# Nanobody variants against bacterial holo-[acyl-carrier-protein] synthase

The target was bacterial holo-[acyl-carrier-protein] synthase.

Target sequence: MIHGIGIDTVEISKFKRAMDRWGDKLNARLFTPAELAYCLGQRSPERHLSARFAAKVSFFKALGRNVGYLEVEVAKDASGAPALLSKAIEKGMSVSVSISHDGDLSIAQTVIERAN

Starting nanobody (binder), numbered sequentially rather than by an antibody scheme: AVQLQASGGGFVQPGGSLRLSCAASGFDFFLITVGWFRQAPGKEREFVSAINILLGNTYYADSVKGRFTISRDNSKNTVYLQMNSLRAEDTATYYCAAVLGLRGDVREPENYDYWGQGTQVTVSS

Folding the sequences together gives this model.
Amino acid sequence: MIHGIGIDTVEISKFKRAMDRWGDKLNARLFTPAELAYCLGQRSPERHLSARFAAKVSFFKALGRNVGYLEVEVAKDASGAPALLSKAIEKGMSVSVSISHDGDLSIAQTVIERAN
Amino acid sequence: AVQLQASGGGFVQPGGSLRLSCAASGFDFFLITVGWFRQAPGKEREFVSAINILLGNTYYADSVKGRFTISRDNSKNTVYLQMNSLRAEDTATYYCAAVLGLRGDVREPENYDYWGQGTQVTVSS
Repeated sequence: MIHGIGIDTVEISKFKRAMDRWGDKLNARLFTPAELAYCLGQRSPERHLSARFAAKVSFFKALGRNVGYLEVEVAKDASGAPALLSKAIEKGMSVSVSISHDGDLSIAQTVIERAN
Repeated sequence: AVQLQASGGGFVQPGGSLRLSCAASGFDFFLITVGWFRQAPGKEREFVSAINILLGNTYYADSVKGRFTISRDNSKNTVYLQMNSLRAEDTATYYCAAVLGLRGDVREPENYDYWGQGTQVTVSS
């Protein structure tokens, strides 16, 4: 049974301007150390970070409540696909996230399913 | 430079209404959570309400639920607190505060990095 669905889009250039302006004050409030270590080592960190931000927002929309950006981590599963790690994911919930980019947009969608 | 400017306080009779405004300048508005806190003389600062700007999620202290409504106007970078059915115990200096992102419990003043000047609300007959 679908518990919730969330989608979010983030303008990468707008997100980058905020990153440049606020620096670590922003990054440390939105992303875990593991996320920062991975994303800041990539070519175009703003694409990766904005995608993770979109993924977290899509998760909050799907969940129906905001649990805090640092209470959710966007990681990769064994296949390299994005996955969400959070204590807010209760036993019996299945959370699926998908991320896409198109030009200056990062797009993420989260579907939460609850077992019977 | 960032600034939070609270306004709209005043004198009102019990049962009356006021609307407070918190103008947030210099922020990337879509990235903040804005909270309202109040402090009466000789008392500790107490949580009133909060809103996450991007998601629109709202939070209320039990003492104000059903009477106060928090909202935002993204075009004016402003958060509003509509206060209805005011009581004498609502008399306090009201402060708005902001934090980048969302950190911990929105009810805790320690989780807010930026604070505005207060606006006085006085409810008396």

All structures and effects on binding were computed, not measured.

## Contacts across the three CDR loops

Step 1 introduced V99D/Y114D into CDR3. Binder Val99 had grazed target Arg29, and binder Tyr114 had hydrogen-bonded to target Lys25. Predicted affinity fell, and the starting design remained the running best. The variant could not be placed reliably, so it was unclear why two acids near basic target residues did not help.

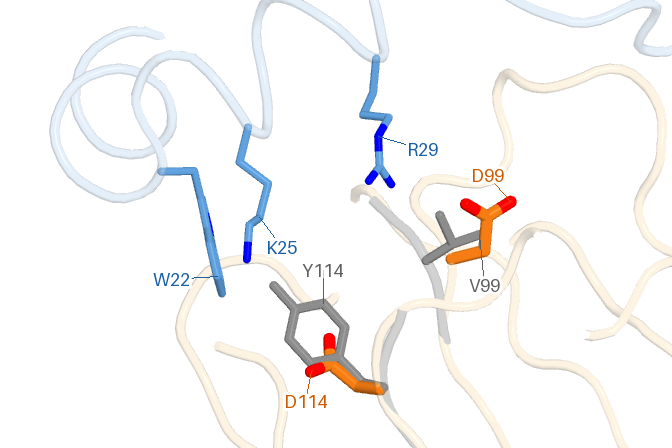
V99D/Y114D overlaid on the earlier pose near target Trp22, Lys25 and Arg29, with old side chains gray, new ones orange and target residues blue. Throughout, dashed lines are the polar contacts of just the one model drawn; some don't hold up in repeat predictions, and the text doesn't count them.

Step 2 tested L55F/R103K. In CDR2, Leu55 had packed against target Val57, Phe60, Lys61 and Asn66, while CDR3 Arg103 had lain against target Arg29 despite their like charges. The pair lowered predicted affinity and was dropped. No dependable pose emerged, although crowding by the larger phenylalanine was one possible cause.

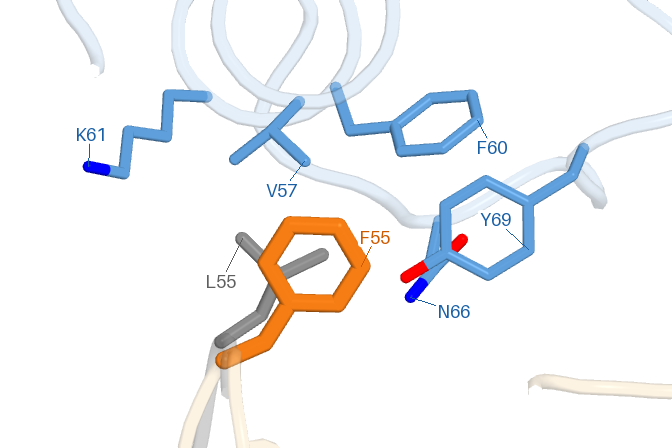
L55F beside target Val57, Phe60, Lys61 and Asn66.

Step 3 made D28A/L102D. CDR1 Asp28 had touched target Ala18, formed a salt bridge with target Arg21 and hydrogen-bonded to target Trp22. CDR3 Leu102 had rested on target Asn66 and Tyr69. Predicted affinity fell, and neither mutation was kept. The binding mode was uncertain, and the loss of either the polar bonds or the leucine packing could have been responsible.

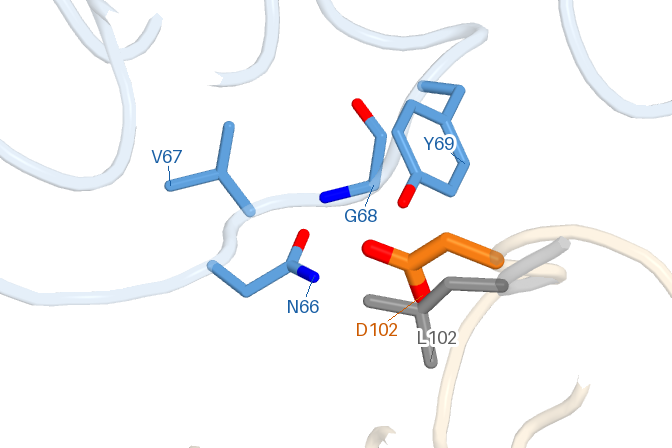
L102D overlaid on the earlier pose near target Asn66 and Tyr69.

In step 4, F27V/Y59H replaced CDR1 Phe27, which had packed against target Trp22, and CDR2 Tyr59, which had only brushed target Asn66. The variant was set aside after a fall in predicted affinity. Losing an aromatic contact may have mattered, but the modelled complex was too uncertain to show this.

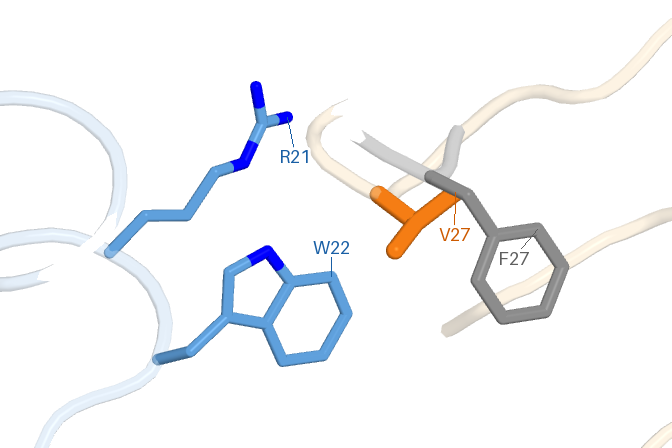
F27V beside target Arg21 and Trp22.

Step 5 applied L100V/D113E to CDR3. Binder Leu100 had contacted target Trp22 and Lys25, and binder Asp113 had formed a salt bridge with target Arg29. Predicted affinity declined, leaving the starting design in place. No trustworthy pose was obtained. Because both mutations preserved chemical character, side-chain reach or shape probably mattered at one or both sites.

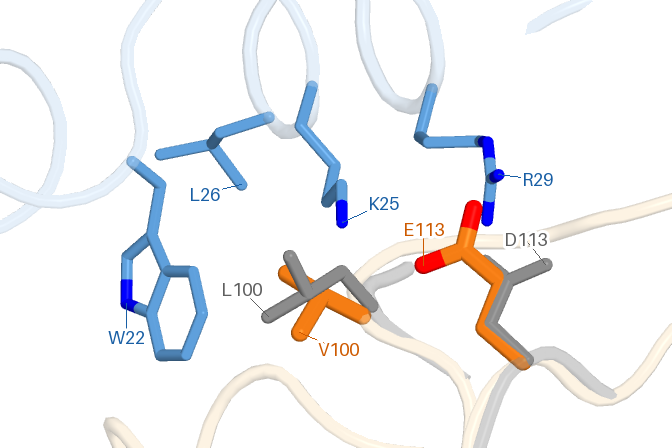
L100V/D113E overlaid on the earlier pose near target Trp22, Lys25 and Arg29.

## CDR2 and CDR1 around target Phe53 and Trp22

Step 6 introduced L54E in CDR2, where the leucine had packed against Phe53 and Val57 on a target helix. Predicted affinity rose sharply, and the variant became the running best. The glutamate kept both contacts and lay near target Asp8, while binder Phe30 gained packing against target Phe15 and Phe53. Better seating of CDR1 may have contributed. The glutamate's own contacts, which included a like-charged neighbor, did not explain the gain.

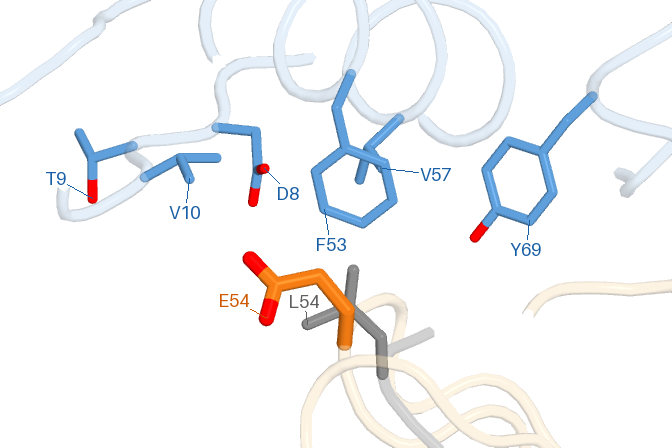
L54E among target Asp8, Phe53 and Val57.

Step 7 tested E54R/L102P, replacing that glutamate near target Asp8, Phe53 and Val57, and the CDR3 leucine on target Asn66 and Tyr69. Predicted affinity was essentially unchanged, so the running best stood. Binder Arg54 retained the packing, formed a salt bridge with target Asp8 and hydrogen-bonded to the backbone of target Thr9. Binder Pro102 made no stable contact, and binder Leu100 shifted from target Lys25 to Leu26. Gains and losses may have cancelled, or the charge at position 54 may have mattered little.

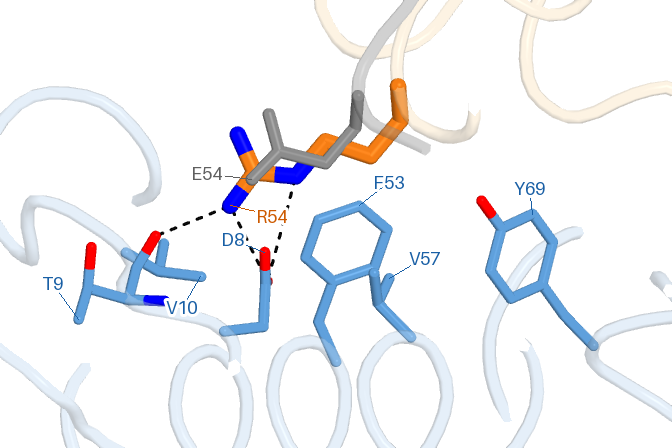
E54R among target Asp8, Thr9, Phe53 and Val57.

Step 8 made D28E alone, lengthening the CDR1 acid that had engaged target Ala18, Arg21 and Trp22. Predicted affinity held about level, and the mutation was not adopted at this step. Glutamate preserved the same interactions, and binder Tyr114 gained contact with target Trp22. The site appeared to accept a carboxylate at either length.

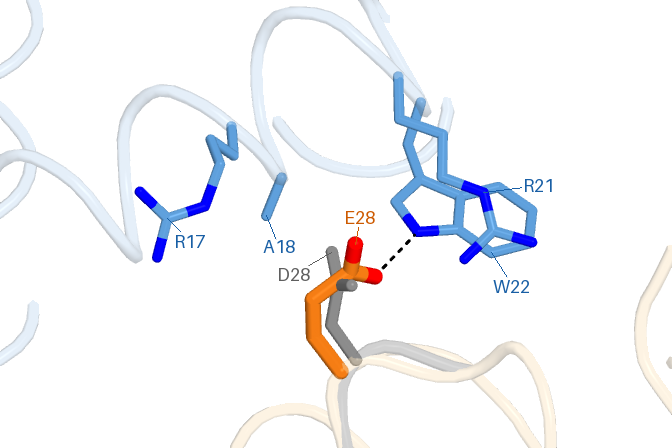
D28E beside target Ala18, Arg21 and Trp22.

Step 9 combined L31F/Y59Q. CDR1 Leu31 had nestled against target Leu26 and Phe53, whereas CDR2 Tyr59 had scarcely reached target Asn66. A steep fall in predicted affinity followed, and the pair was discarded. The variant had no reliable pose. A ring may have been too bulky for the leucine's site, although an effect of Y59Q could not be excluded.

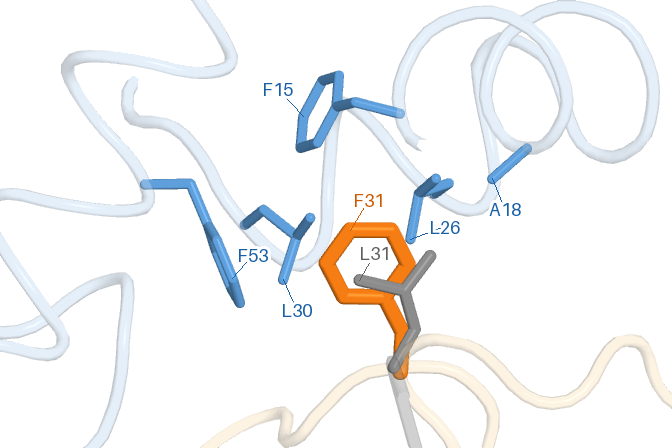
L31F among target Phe15, Leu26, Leu30 and Phe53.

## CDR3 at target Arg29 and the flanking loops

In step 10, D28E/G101V changed the CDR1 aspartate at target Ala18, Arg21 and Trp22, together with CDR3 Gly101, which had only skimmed target Leu30 and Tyr69. Predicted affinity rose, and both mutations joined L54E in the running best. Binder Val101 packed against target Arg29, Leu30 and Tyr69, while binder Glu28 kept the aspartate's contacts except the salt bridge. Binder Leu100 moved from target Lys25 to Leu26, and binder Leu55 and Leu102 lost target Lys61 and Tyr69, respectively. Since D28E alone had been neutral, the gain probably came from valine filling hydrophobic space that glycine had left empty.

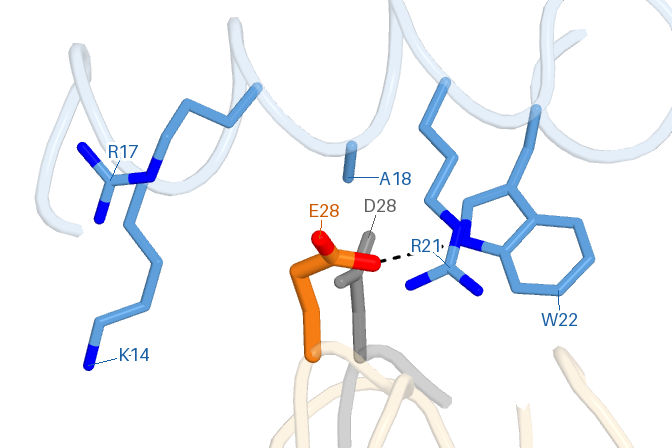
D28E near target Lys14, Ala18, Arg21 and Trp22.

Step 11 introduced L55Y in CDR2, where the leucine had contacted target Val57, Phe60 and Asn66. Predicted affinity fell, and leucine was retained. Tyrosine touched target Phe60, Lys61 and Asn66 and hydrogen-bonded to the last, but lost target Val57. Binder Glu54 also lost its packing on target Asp8. The new bond apparently did not offset the poorer fit of a large ring.

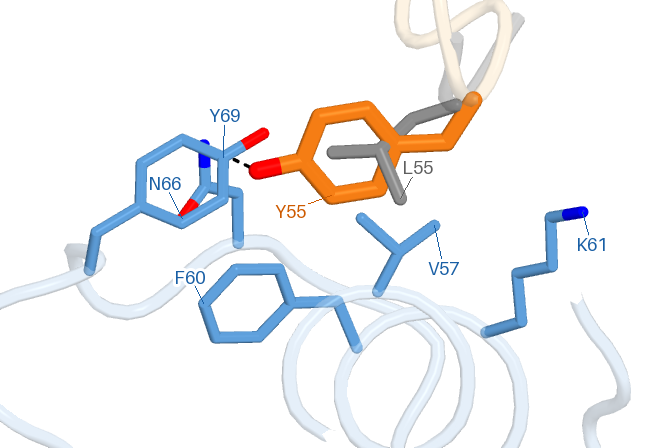
L55Y beside target Val57, Phe60, Lys61 and Asn66.

Step 12 applied E28D/L31I to CDR1. The glutamate had engaged target Ala18 and Trp22, and the leucine target Leu26 and Phe53. Predicted affinity went down, so the running best was unchanged. Both new residues kept those partners, but binder Leu100 regained target Lys25 and lost a backbone hydrogen bond to target Arg29, and binder Glu54 no longer packed on target Asp8. Given the earlier tolerance of either acid at position 28, the branching of isoleucine was the likelier cause.

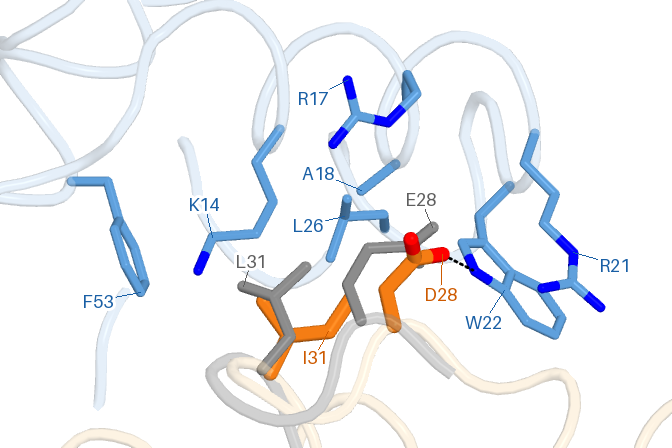
E28D/L31I near target Ala18, Trp22, Leu26 and Phe53.

Step 13 made R103L, removing the CDR3 positive charge that had rested against target Arg29. The mutation reduced predicted affinity and was not kept. Leucine still packed on target Arg29, while the packing between binder Glu54 and target Asp8 disappeared. Relief of charge repulsion might have been expected to help, and the contacts offered no clear explanation.

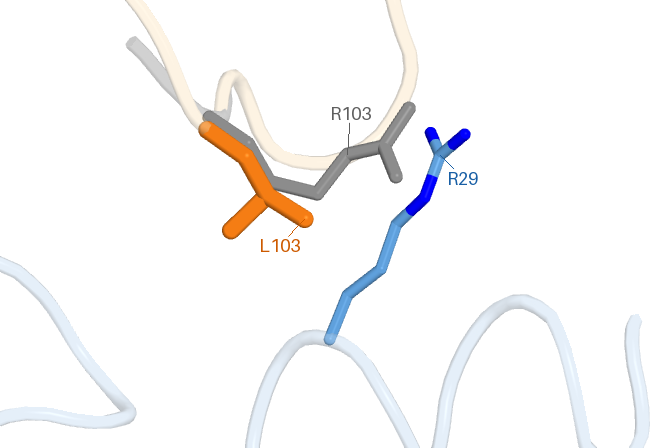
R103L beside target Arg29.

## Contacts with hydrophobic target side chains

Step 14 tested L31Y/L55N. The CDR1 leucine had lain against target Leu26 and Phe53, and the CDR2 leucine against target Val57, Phe60 and Asn66. Predicted affinity fell sharply, and both leucines stayed. No binding mode could be assigned with confidence. Excess bulk at position 31 and lost hydrophobic packing at position 55 were both plausible causes.

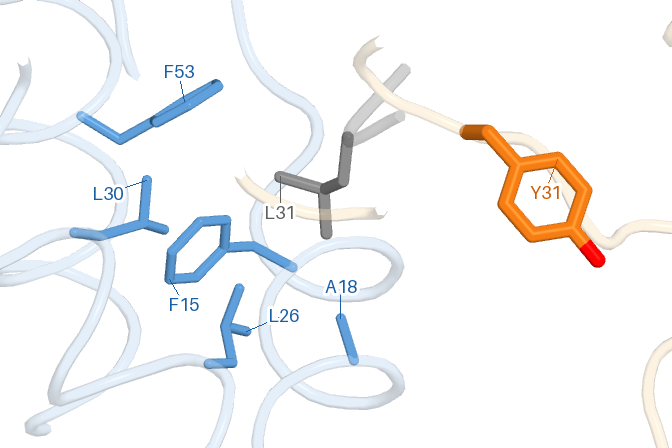
L31Y overlaid on the earlier pose near target Phe15, Leu26, Leu30 and Phe53.

In step 15, Y114V shortened a CDR3 residue that had made only glancing contact with target Trp22 and Lys25. Predicted affinity decreased, so tyrosine was retained. Valine had no persistent target contact, although binder Glu28 gained a salt bridge with target Arg21. The tyrosine may have supported the shape of the loop, or its light contacts may have counted for more than they seemed to.

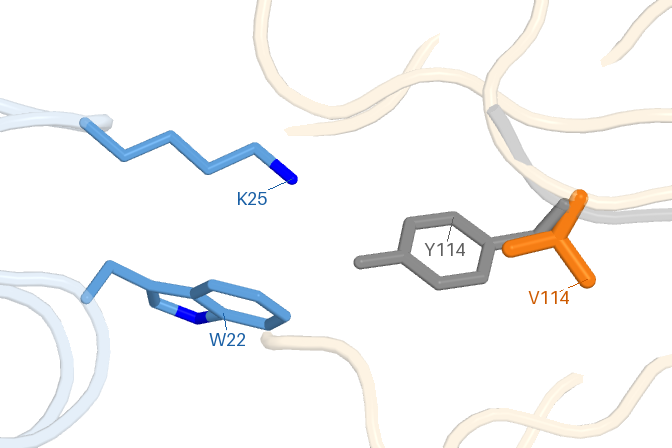
Y114V near target Trp22 and Lys25.

Step 16 introduced L55V, trimming the CDR2 side chain that had met target Val57, Phe60 and Asn66. A rise in predicted affinity made this variant the running best. Valine kept target Val57 and Phe60 but no longer reached Asn66, and binder Glu28 formed the salt bridge with target Arg21. That bridge had also appeared with Y114V, so a compact hydrophobic fit at position 55 seemed the better explanation.

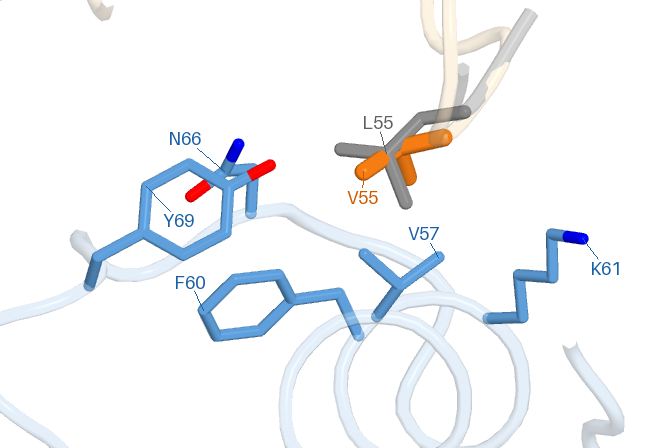
L55V beside target Val57, Phe60 and Asn66.

Step 17 made V101D in CDR3, where valine had packed against target Arg29, Leu30 and Tyr69. Predicted affinity fell steeply, and valine was kept. Aspartate touched only target Arg29, without forming a salt bridge. Binder Leu100 lost its packing on target Leu26 and its backbone bond to target Arg29, and binder Glu28 lost its bridge to target Arg21. Despite the nearby arginine, this site appeared to favor a nonpolar side chain.

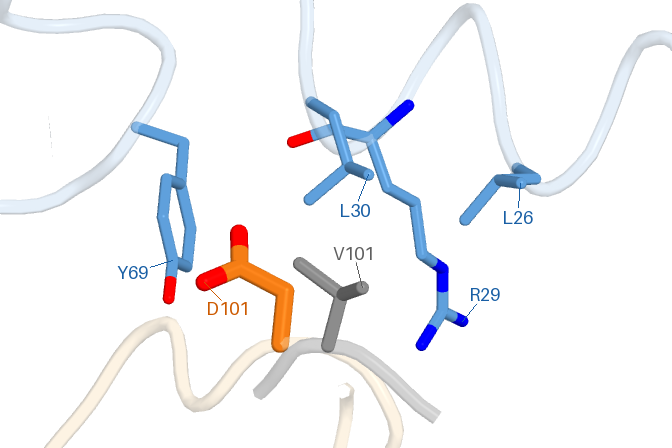
V101D among target Leu26, Arg29, Leu30 and Tyr69.

## The interface as a whole

The best design overall carried D28E/L54E/L55V/G101V. Its predicted affinity was far above that of the starting nanobody, and its interface was modelled with confidence.

Final sequence: AVQLQASGGGFVQPGGSLRLSCAASGFEFFLITVGWFRQAPGKEREFVSAINIEVGNTYYADSVKGRFTISRDNSKNTVYLQMNSLRAEDTATYYCAAVLVLRGDVREPENYDYWGQGTQVTVSS

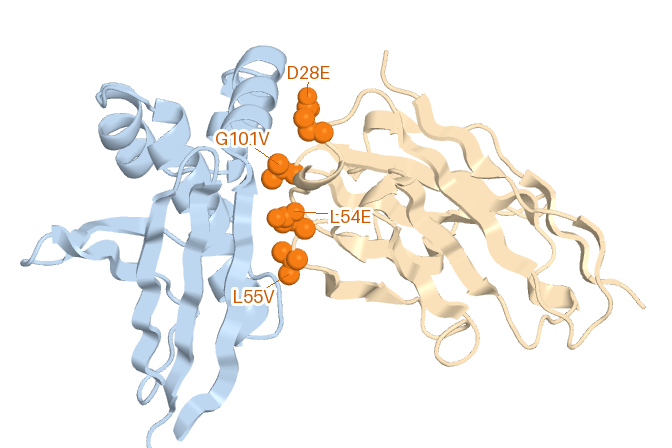
The final complex, with the target pale blue, the binder pale orange and the side chains of D28E/L54E/L55V/G101V as orange spheres.

The predictions favored modestly sized aliphatic side chains against the target's helices: binder Leu31 on target Leu26 and Phe53, binder Val55 on target Val57 and Phe60, binder Leu100 on target Trp22 and Leu26, and binder Val101 on target Leu30 and the nearby loop residue Tyr69. Binder Phe30 added aromatic packing against target Lys14, Phe15 and Phe53.

Around this core, they favored an acid of either length at binder position 28, facing target Arg21 and Trp22, and binder Asp113 paired with target Arg29. Backbone hydrogen bonds linked binder Gly26 and Leu100 to target Arg21 and Arg29, respectively. Binder position 54 appeared to suit a long side chain with a polar tip, with glutamate strongly preferred to leucine. Binder Arg103 and Tyr114 were best left in place.

The predictions argued against aspartate at binder position 101 and tyrosine at position 55. On the weaker evidence of paired mutations, they also disfavored phenylalanine or asparagine at position 55, and aromatic residues or isoleucine at position 31.